The target is large ribosomal subunit protein uL13.

Target sequence: MKTYTAKPETVQRDWFVVDAAGQTLGRLATEIARRLRGKHKPEYTPHVDTGDYIVVINAEQVRVTGAKTTDKMYYHHSGFPGGIKSINFEKLIAKAPERVIETAVKGMLPKNPLGRDMYRKLKVYKGASHPHTAQQPQELKI

Starting minibinder sequence: GISEEEIEEARELAAEWKQAADEARENGDSGEEAVEALVEILASMDSEEEMEAFLDFYDEIMDEDDDQ

This is the structural model for those sequences.
Amino acid sequence: MKTYTAKPETVQRDWFVVDAAGQTLGRLATEIARRLRGKHKPEYTPHVDTGDYIVVINAEQVRVTGAKTTDKMYYHHSGFPGGIKSINFEKLIAKAPERVIETAVKGMLPKNPLGRDMYRKLKVYKGASHPHTAQQPQELKI
Amino acid sequence: GISEEEIEEARELAAEWKQAADEARENGDSGEEAVEALVEILASMDSEEEMEAFLDFYDEIMDEDDDQ
């Protein structure tokens, strides 16, 4: 009676859509990960995936800022040349924004089969359209 | 494309970022600083090919941890 534990087959999962436009990658990825893990739910159970489905749209419009505390990371260059690094990263964001967002989120999830299940609930798309209209995803404001 | 030196550097950076992300998660941090480090690493690279190599190596490292 006292302890309620979620069962995988009975977990109710909601669908959310999140607009990446105007969001920094760090805030976007960390909030997505929290929702995928289900930590926002009262029935959260560490050994059960209680998370929701997260649809990201306008992935190519995600904002990026330089890290302020990356002393532990190596850099290829000692400085930031005005256009060169920014241009190369803009090309990556234009070409594969999904990979960038997916990698950031994957890094915030457990590295085990449960984490892989959580990761599979992330759906990232360029542009404003997505194929999940039938699930009626709710807007998620970050 | 990219030189063997750039390939090896991308591999090392992918492993380092994985460690930083793992530490953030284990410490209960939001992970926002780790994600900002990812952006800085990618933004420091000279080519899209090097960036893609980084992402590929990160995926390989994550797959290796999942063999259990």

All structures and binding outcomes here are predictions drawn from a modeled interface, not measurements.

## Round 1: D65E and D66A

After D65E and D66A, the predicted affinity for the target is higher. Both lie near the end of the binder's third helix. The longer E65 keeps the salt bridge to target K111. A66 gives up the aspartate's bridge to target R116 and rests against target N112, while binder D67 takes over the pairing with R116. Position 66 thus appears not to need a charge, although neither substitution can be credited alone. This variant becomes the parent, the design on which further substitutions are made.

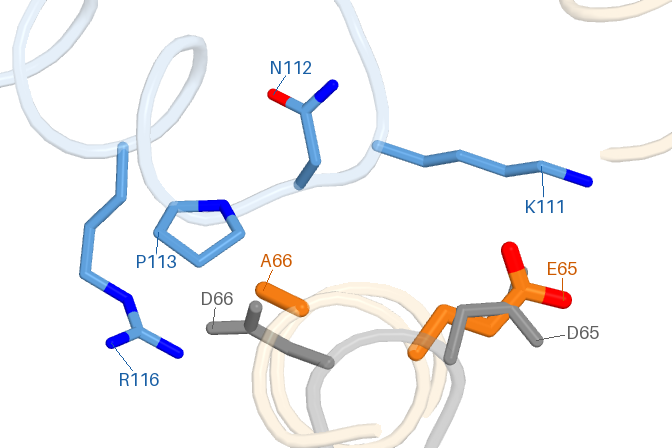
D66A and D65E beside target K111, N112, P113 and R116, with old side chains gray, new ones orange and target residues blue. In every panel, a dashed line is a polar contact in that particular model; some don't hold up in repeat predictions, and the text doesn't count them.

## Round 2: K18D, A21R and L38I

The K18D, A21R and L38I variant is predicted to be a far weaker binder than the parent. In the parent's first helix, K18 lies near the like charge of target K111 and A21 fits against target G107, while L38 in the second helix meets target T103 and A104. The variant cannot be placed reliably on the target. An arginine may be too large where alanine approaches a glycine, but the other substitutions could contribute. The parent is kept.

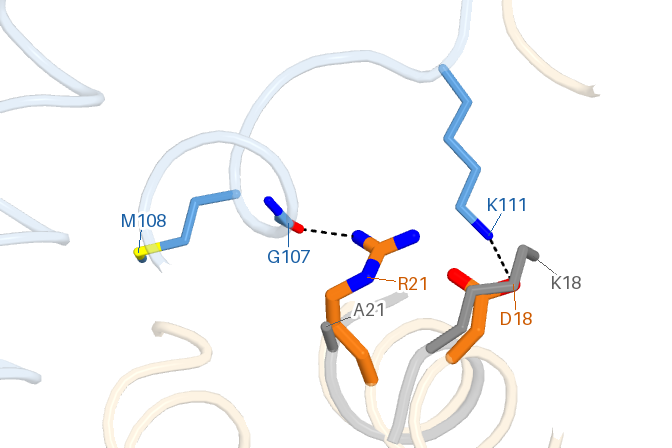
A21R and K18D with target G107, M108 and K111.

## Round 3: E36N and E65K

When introduced together, E36N and E65K severely impair predicted binding. Binder E36, in the second helix, contacts target G66 in the parent, and E65 pairs with target K111. No dependable arrangement emerges for the variant. Reversing the charge at 65 plausibly turns attraction into repulsion, though its effect cannot be separated from that of E36N. Neither is retained.

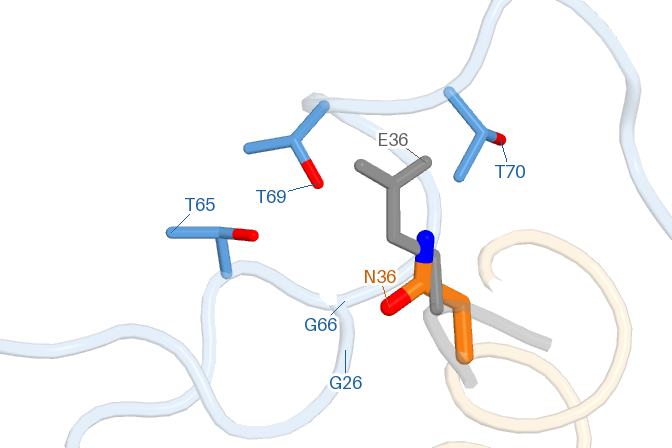
E36N among target G26, T65, G66, T69 and T70.

## Round 4: R25Y and E33L

Put simply, R25Y and E33L are expected to make the binder stick much less tightly. R25, in the binder's first helix, lies along target L109 and P110 and hydrogen-bonds to the L109 backbone, whereas E33 in the second only grazes target K72. The variant's position is uncertain, but a rigid tyrosine may be unable to reproduce the flexible arginine's reach. The parent stands.

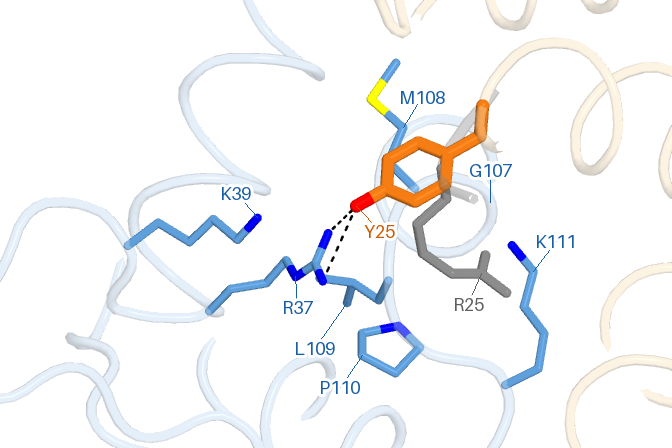
R25Y near target R37, L109, P110 and K111.

## Round 5: E9Q, G31Y and D56Y

After E9Q, G31Y and D56Y, the computed affinity is far lower. In the parent, first-helix E9 touches target H77, loop residue G31 skirts target T30 and M108, and third-helix D56 forms a salt bridge with target R99. Without a trustworthy model of the new complex, two explanations remain attractive: tyrosine may crowd or strain the glycine's loop, and R99 loses an acidic partner. All three substitutions are dropped.

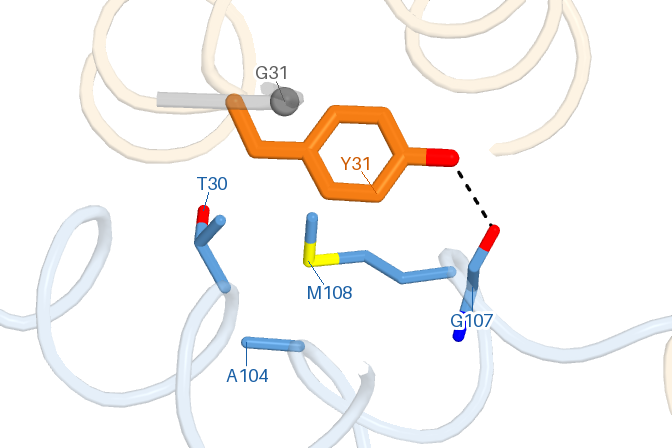
G31Y with target T30, A104, G107 and M108.

## Round 6: Y58F

The Y58F variant is predicted to be a stronger binder than the parent. This third-helix ring loses only its hydroxyl, keeping its contacts with target T103 and K106 and adding G107. A wholly nonpolar ring probably sits more comfortably against this target helix, where a hydroxyl could be costly to bury. Elsewhere, binder K18 escapes the like charge of target K111 and hydrogen-bonds to the backbone of target K106, G107 and L109. Binder E65 loses its salt bridge, and L42 its contact with target L92. Y58F joins the parent.

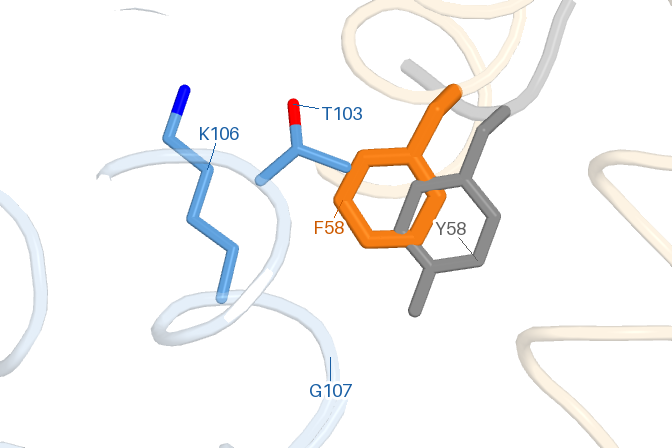
Y58F against target T103, K106 and G107.

## Round 7: A21H

When introduced into the binder, A21H greatly impairs modeled binding. The parent's alanine presents just a methyl group to target G107, allowing the first helix a close approach. With histidine, no convincing complex is found. As the sole change, it supports the inference from round 2 that this site lacks room for a large side chain. Alanine stays.

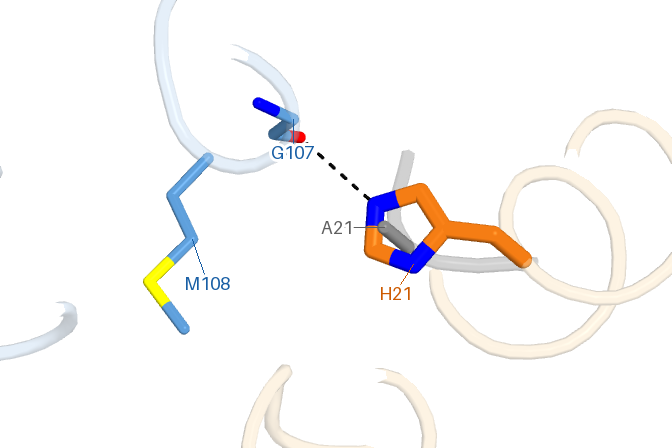
A21H facing target G107 and M108.

## Round 8: A21N and L55Q

A21N and L55Q make the binder stick far less tightly in the prediction. Asparagine adds bulk and polarity opposite target G107, and glutamine replaces a third-helix leucine that nestles among target L92, R99 and T103. The new contacts cannot be established, so crowding at 21, lost nonpolar contact at 55, or both may be responsible. The parent is unchanged.

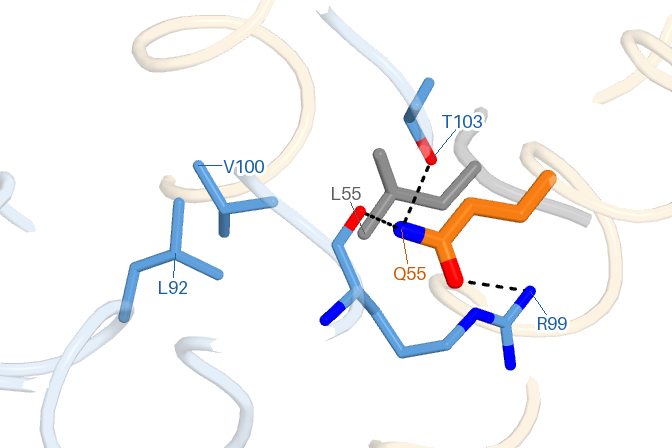
L55Q among target L92, R99, V100 and T103.

## Round 9: I61L and A66D

After I61L and A66D, both in the third helix, the predicted affinity is lower. Position 61 loses a marginal contact with target K111. Where A66 simply leans on target R116, D66 adds a salt bridge to it and a hydrogen bond to the backbone of target N112. Binder D22 also pairs with target K111, while K18 loses its bonds to the target backbone. The contacts alone do not explain the decline; the new polar interactions may not repay the cost of stripping water from aspartate. The variant is set aside.

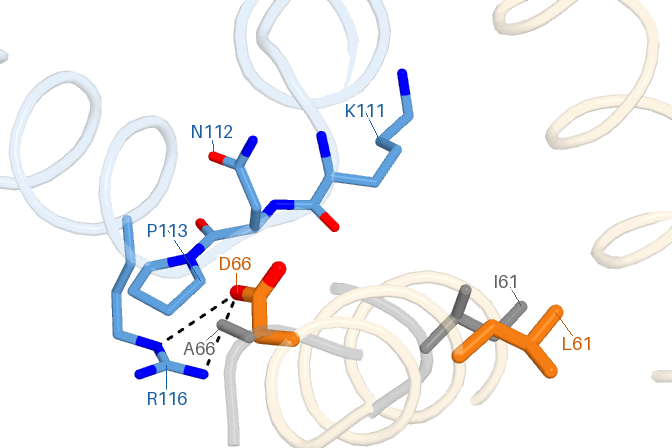
A66D and I61L with target K111, N112, P113 and R116.

## Round 10: A43M, M45L and E52M

The A43M, M45L and E52M variant is about the same as the parent in computed binding. M43, in the second helix, keeps the contact with target F89 and extends to S86, and L45 in the following loop newly brushes target K85. In the third helix, M52 exchanges a salt bridge with target K95 for contact with target L92. Binder K18 loses its bonds to the target backbone. Gains and losses may cancel, or each may be small. The parent remains.

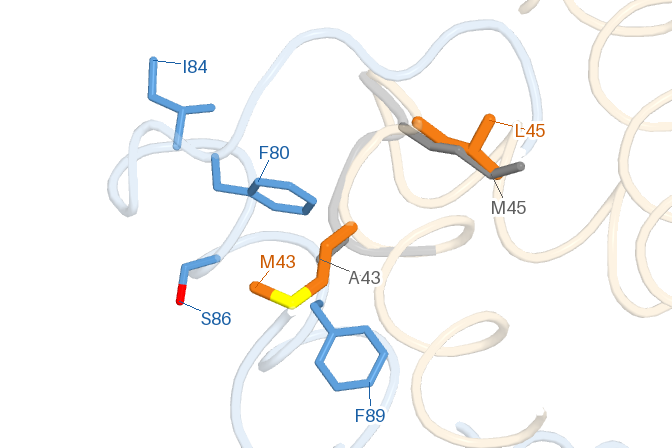
A43M and M45L near target F80, I84, S86 and F89.

## Round 11: E9Q, V35E and E65D

Introduced together, E9Q, V35E and E65D sharply impair predicted binding. In this parent, E9 has no persistent partner and E65 rests on target K111, but second-helix V35 is surrounded by target L25, G26, A104 and M108. The variant has no reliable placement. Forcing a carboxylate into that nonpolar pocket is the likeliest cause, although V35E is not tested alone. None of the three is carried forward.

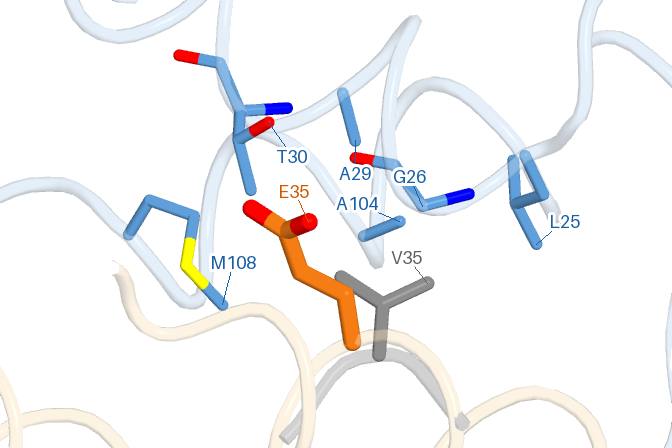
V35E, laid onto the parent's pose, among target L25, G26, A104 and M108.

## Round 12: E32D and I41S

Put simply, E32D and I41S, both in the second helix, are predicted to make the binder stick much less tightly. E32 lies against target G26 and T30, whereas the shorter aspartate only skims these and R27. Position 41 makes no lasting target contact in either form, so serine might instead weaken the binder's own fold. Binder K18 loses its bonds to the target backbone and R25 nears the like charge of target K111. New salt bridges from binder D22 and D63 evidently do not compensate, and the parent is kept.

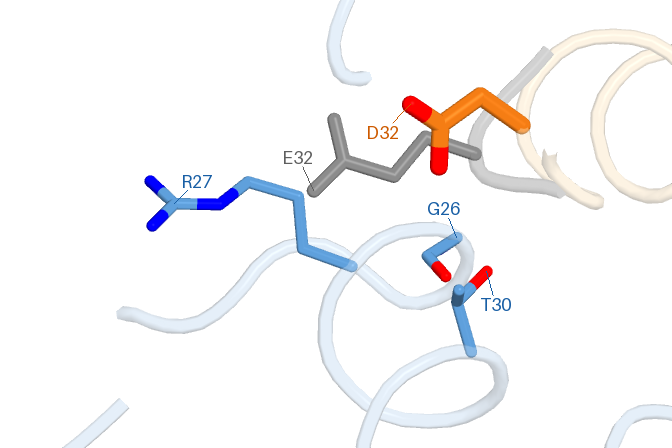
E32D beside target G26, R27 and T30.

## Round 13: K18R and A66E

After K18R and A66E, the modeled affinity is lower. R18 still touches target K111, but their positive charges are close and the lysine's bonds to the target backbone are gone. E66 turns a simple contact with target R116 into a salt bridge, while binder M62 and D63 lose hold of target Y119. As in round 9, an acid at 66 accompanies a decline, suggesting a poor fit without isolating it. The parent stands.

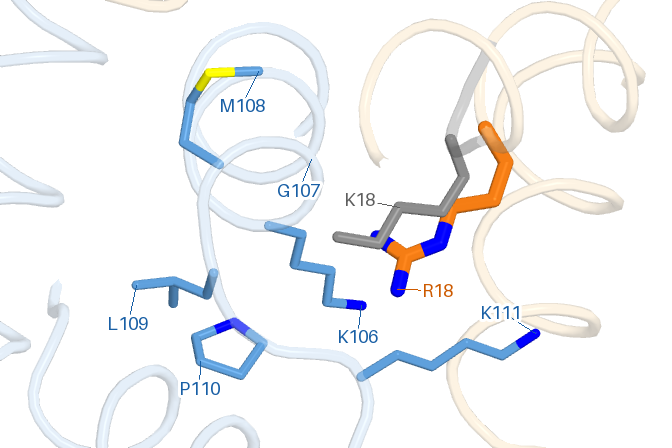
K18R alongside target K106, G107, L109 and K111.

## Round 14: A34I

The A34I variant is essentially no different from the parent in predicted binding. Neither side chain at this second-helix position engages the target consistently. Binder K18 loses its bonds to the target backbone, while D22 pairs with target K111 and R25 settles against target L109. The first helix seems to have alternative contacts of similar worth. A34I is not adopted.

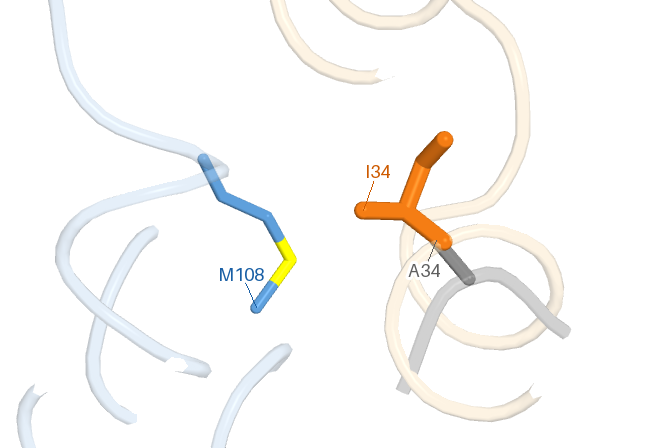
A34I near target M108.

## Round 15: A43M

Introduced alone, A43M has no appreciable effect on computed binding. Methionine preserves the alanine's contact with target F89 and also reaches target A67 and S86. Together with round 10, this suggests that position 43 has room for a larger side chain but gains little from one. The parent keeps its alanine.

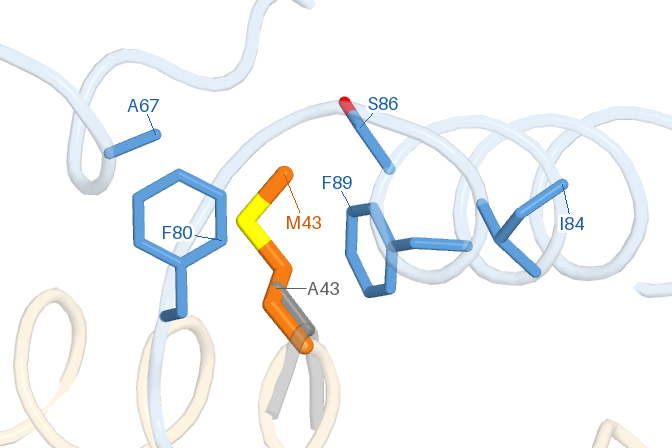
A43M with target A67, F80, I84, S86 and F89.

## Round 16: K18R, D46E and E52M

K18R, D46E and E52M are expected to make the binder stick more tightly. This time R18 keeps hydrogen bonds to the backbone of target G107 and L109, though not K106. Loop residue E46 retains the backbone hydrogen bond with target N88, and M52 gives up the bridge to target K95 for glancing contact with target L92 and R99. Binder D22 meets target K111, and R25 trades a hydrogen bond for contact along target L109 and P110. No single contact clearly explains the gain, but all three substitutions pass into the parent.

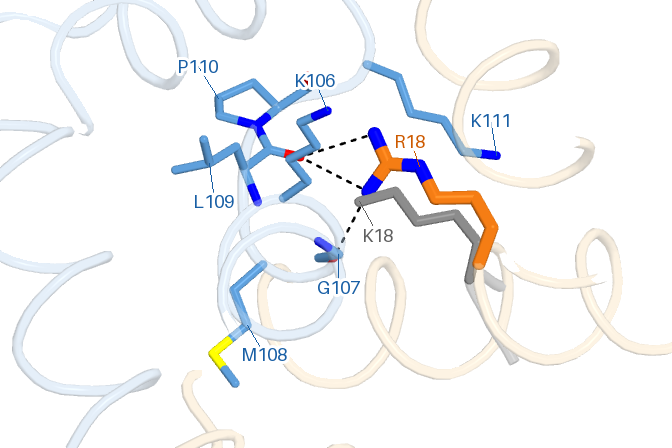
K18R with the target segment from K106 to K111.

## Round 17: R18M, E40R and A66V

After R18M, E40R and A66V, the predicted affinity is higher. M18 forgoes the arginine's hydrogen bonds but stays against target K111, which now forms a salt bridge with binder D22. In the second helix, R40 reaches target F80, where glutamate has no regular partner. V66 loses the alanine's backbone hydrogen bond to target R116 but spreads across target K111, N112 and R116. Nonpolar side chains may suit the hydrocarbon stems of these basic residues, and arginine can lie favorably on an aromatic ring, but the individual contributions are unresolved. This variant becomes the parent.

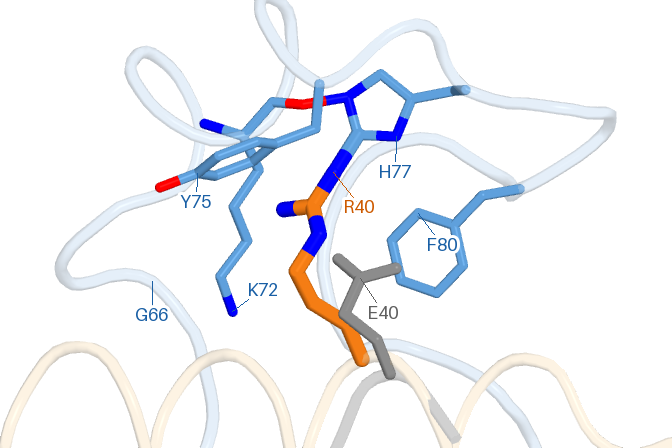
E40R among target G66, K72, Y75, H77 and F80.

## Round 18: V35A, S44Q and D67N

The V35A, S44Q and D67N variant is predicted to be a far weaker binder than the parent. A35 retains only target L25 from the valine's pocket, losing G26, A104 and M108. Near the binder's C terminus, N67 reduces the salt bridge with target R116 to a hydrogen bond. Second-helix position 44, previously unengaged, gains a backbone hydrogen bond with target K85. An underfilled pocket and a lost charge pair probably outweigh that addition. The parent is retained.

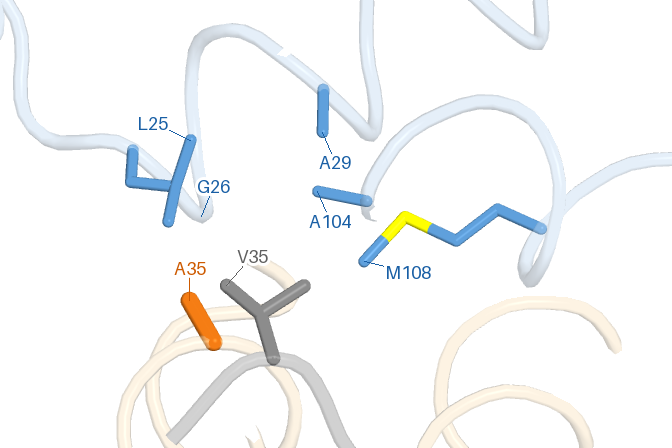
V35A among target L25, G26, A29, A104 and M108.

## The resulting design

The best design overall comes from round 17. It carries K18M, E40R, D46E, E52M, Y58F, D65E and D66V relative to the start, and is predicted to bind far more strongly, through a confidently modeled interface.

Final sequence: GISEEEIEEARELAAEWMQAADEARENGDSGEEAVEALVRILASMESEEEMMAFLDFFDEIMDEEVDQ

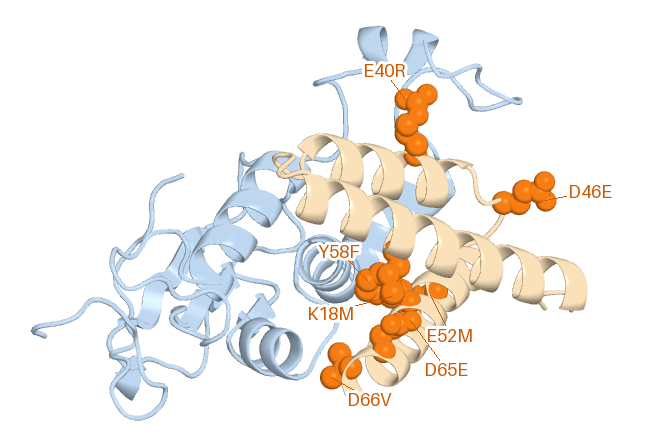
The final complex, with the target pale blue, the binder pale orange and side chains that differ from the start as orange spheres.

## What the target favors

The predictions favor a closely fitted nonpolar center. Binder W17, A21, L38 and F58 cover the target helix running through T103 and G107, and V35 fills the pocket beside target L25 and M108. Single substitutions give the firmest preferences: phenylalanine over tyrosine at 58, and small alanine over histidine at 21. Binder V39, L42, A43, M51, M52 and L55 extend the nonpolar surface over target F89 and L92, though extra bulk at 43 brings no predicted benefit.

Around this center, the predictions favor acids at particular sites: binder D22 opposite target K111, D56 and D59 opposite target R99, D59 also opposite target K106, and D67 opposite target R116. The best design also keeps the long side chains of R25 and E32, sets R40 against target F80, and has nonpolar residues at 18 and 66.

The predictions disfavor enlarging binder position 21. From combined substitutions, and so less surely, they also argue against charging or shrinking V35, making I41 or L55 polar, placing tyrosine at 25 or 31, reversing the charge at 65, and putting an acid at 66. On this basic surface, an added salt bridge is no assurance of better predicted binding, and a side chain's fit appears to matter at least as much as its charge.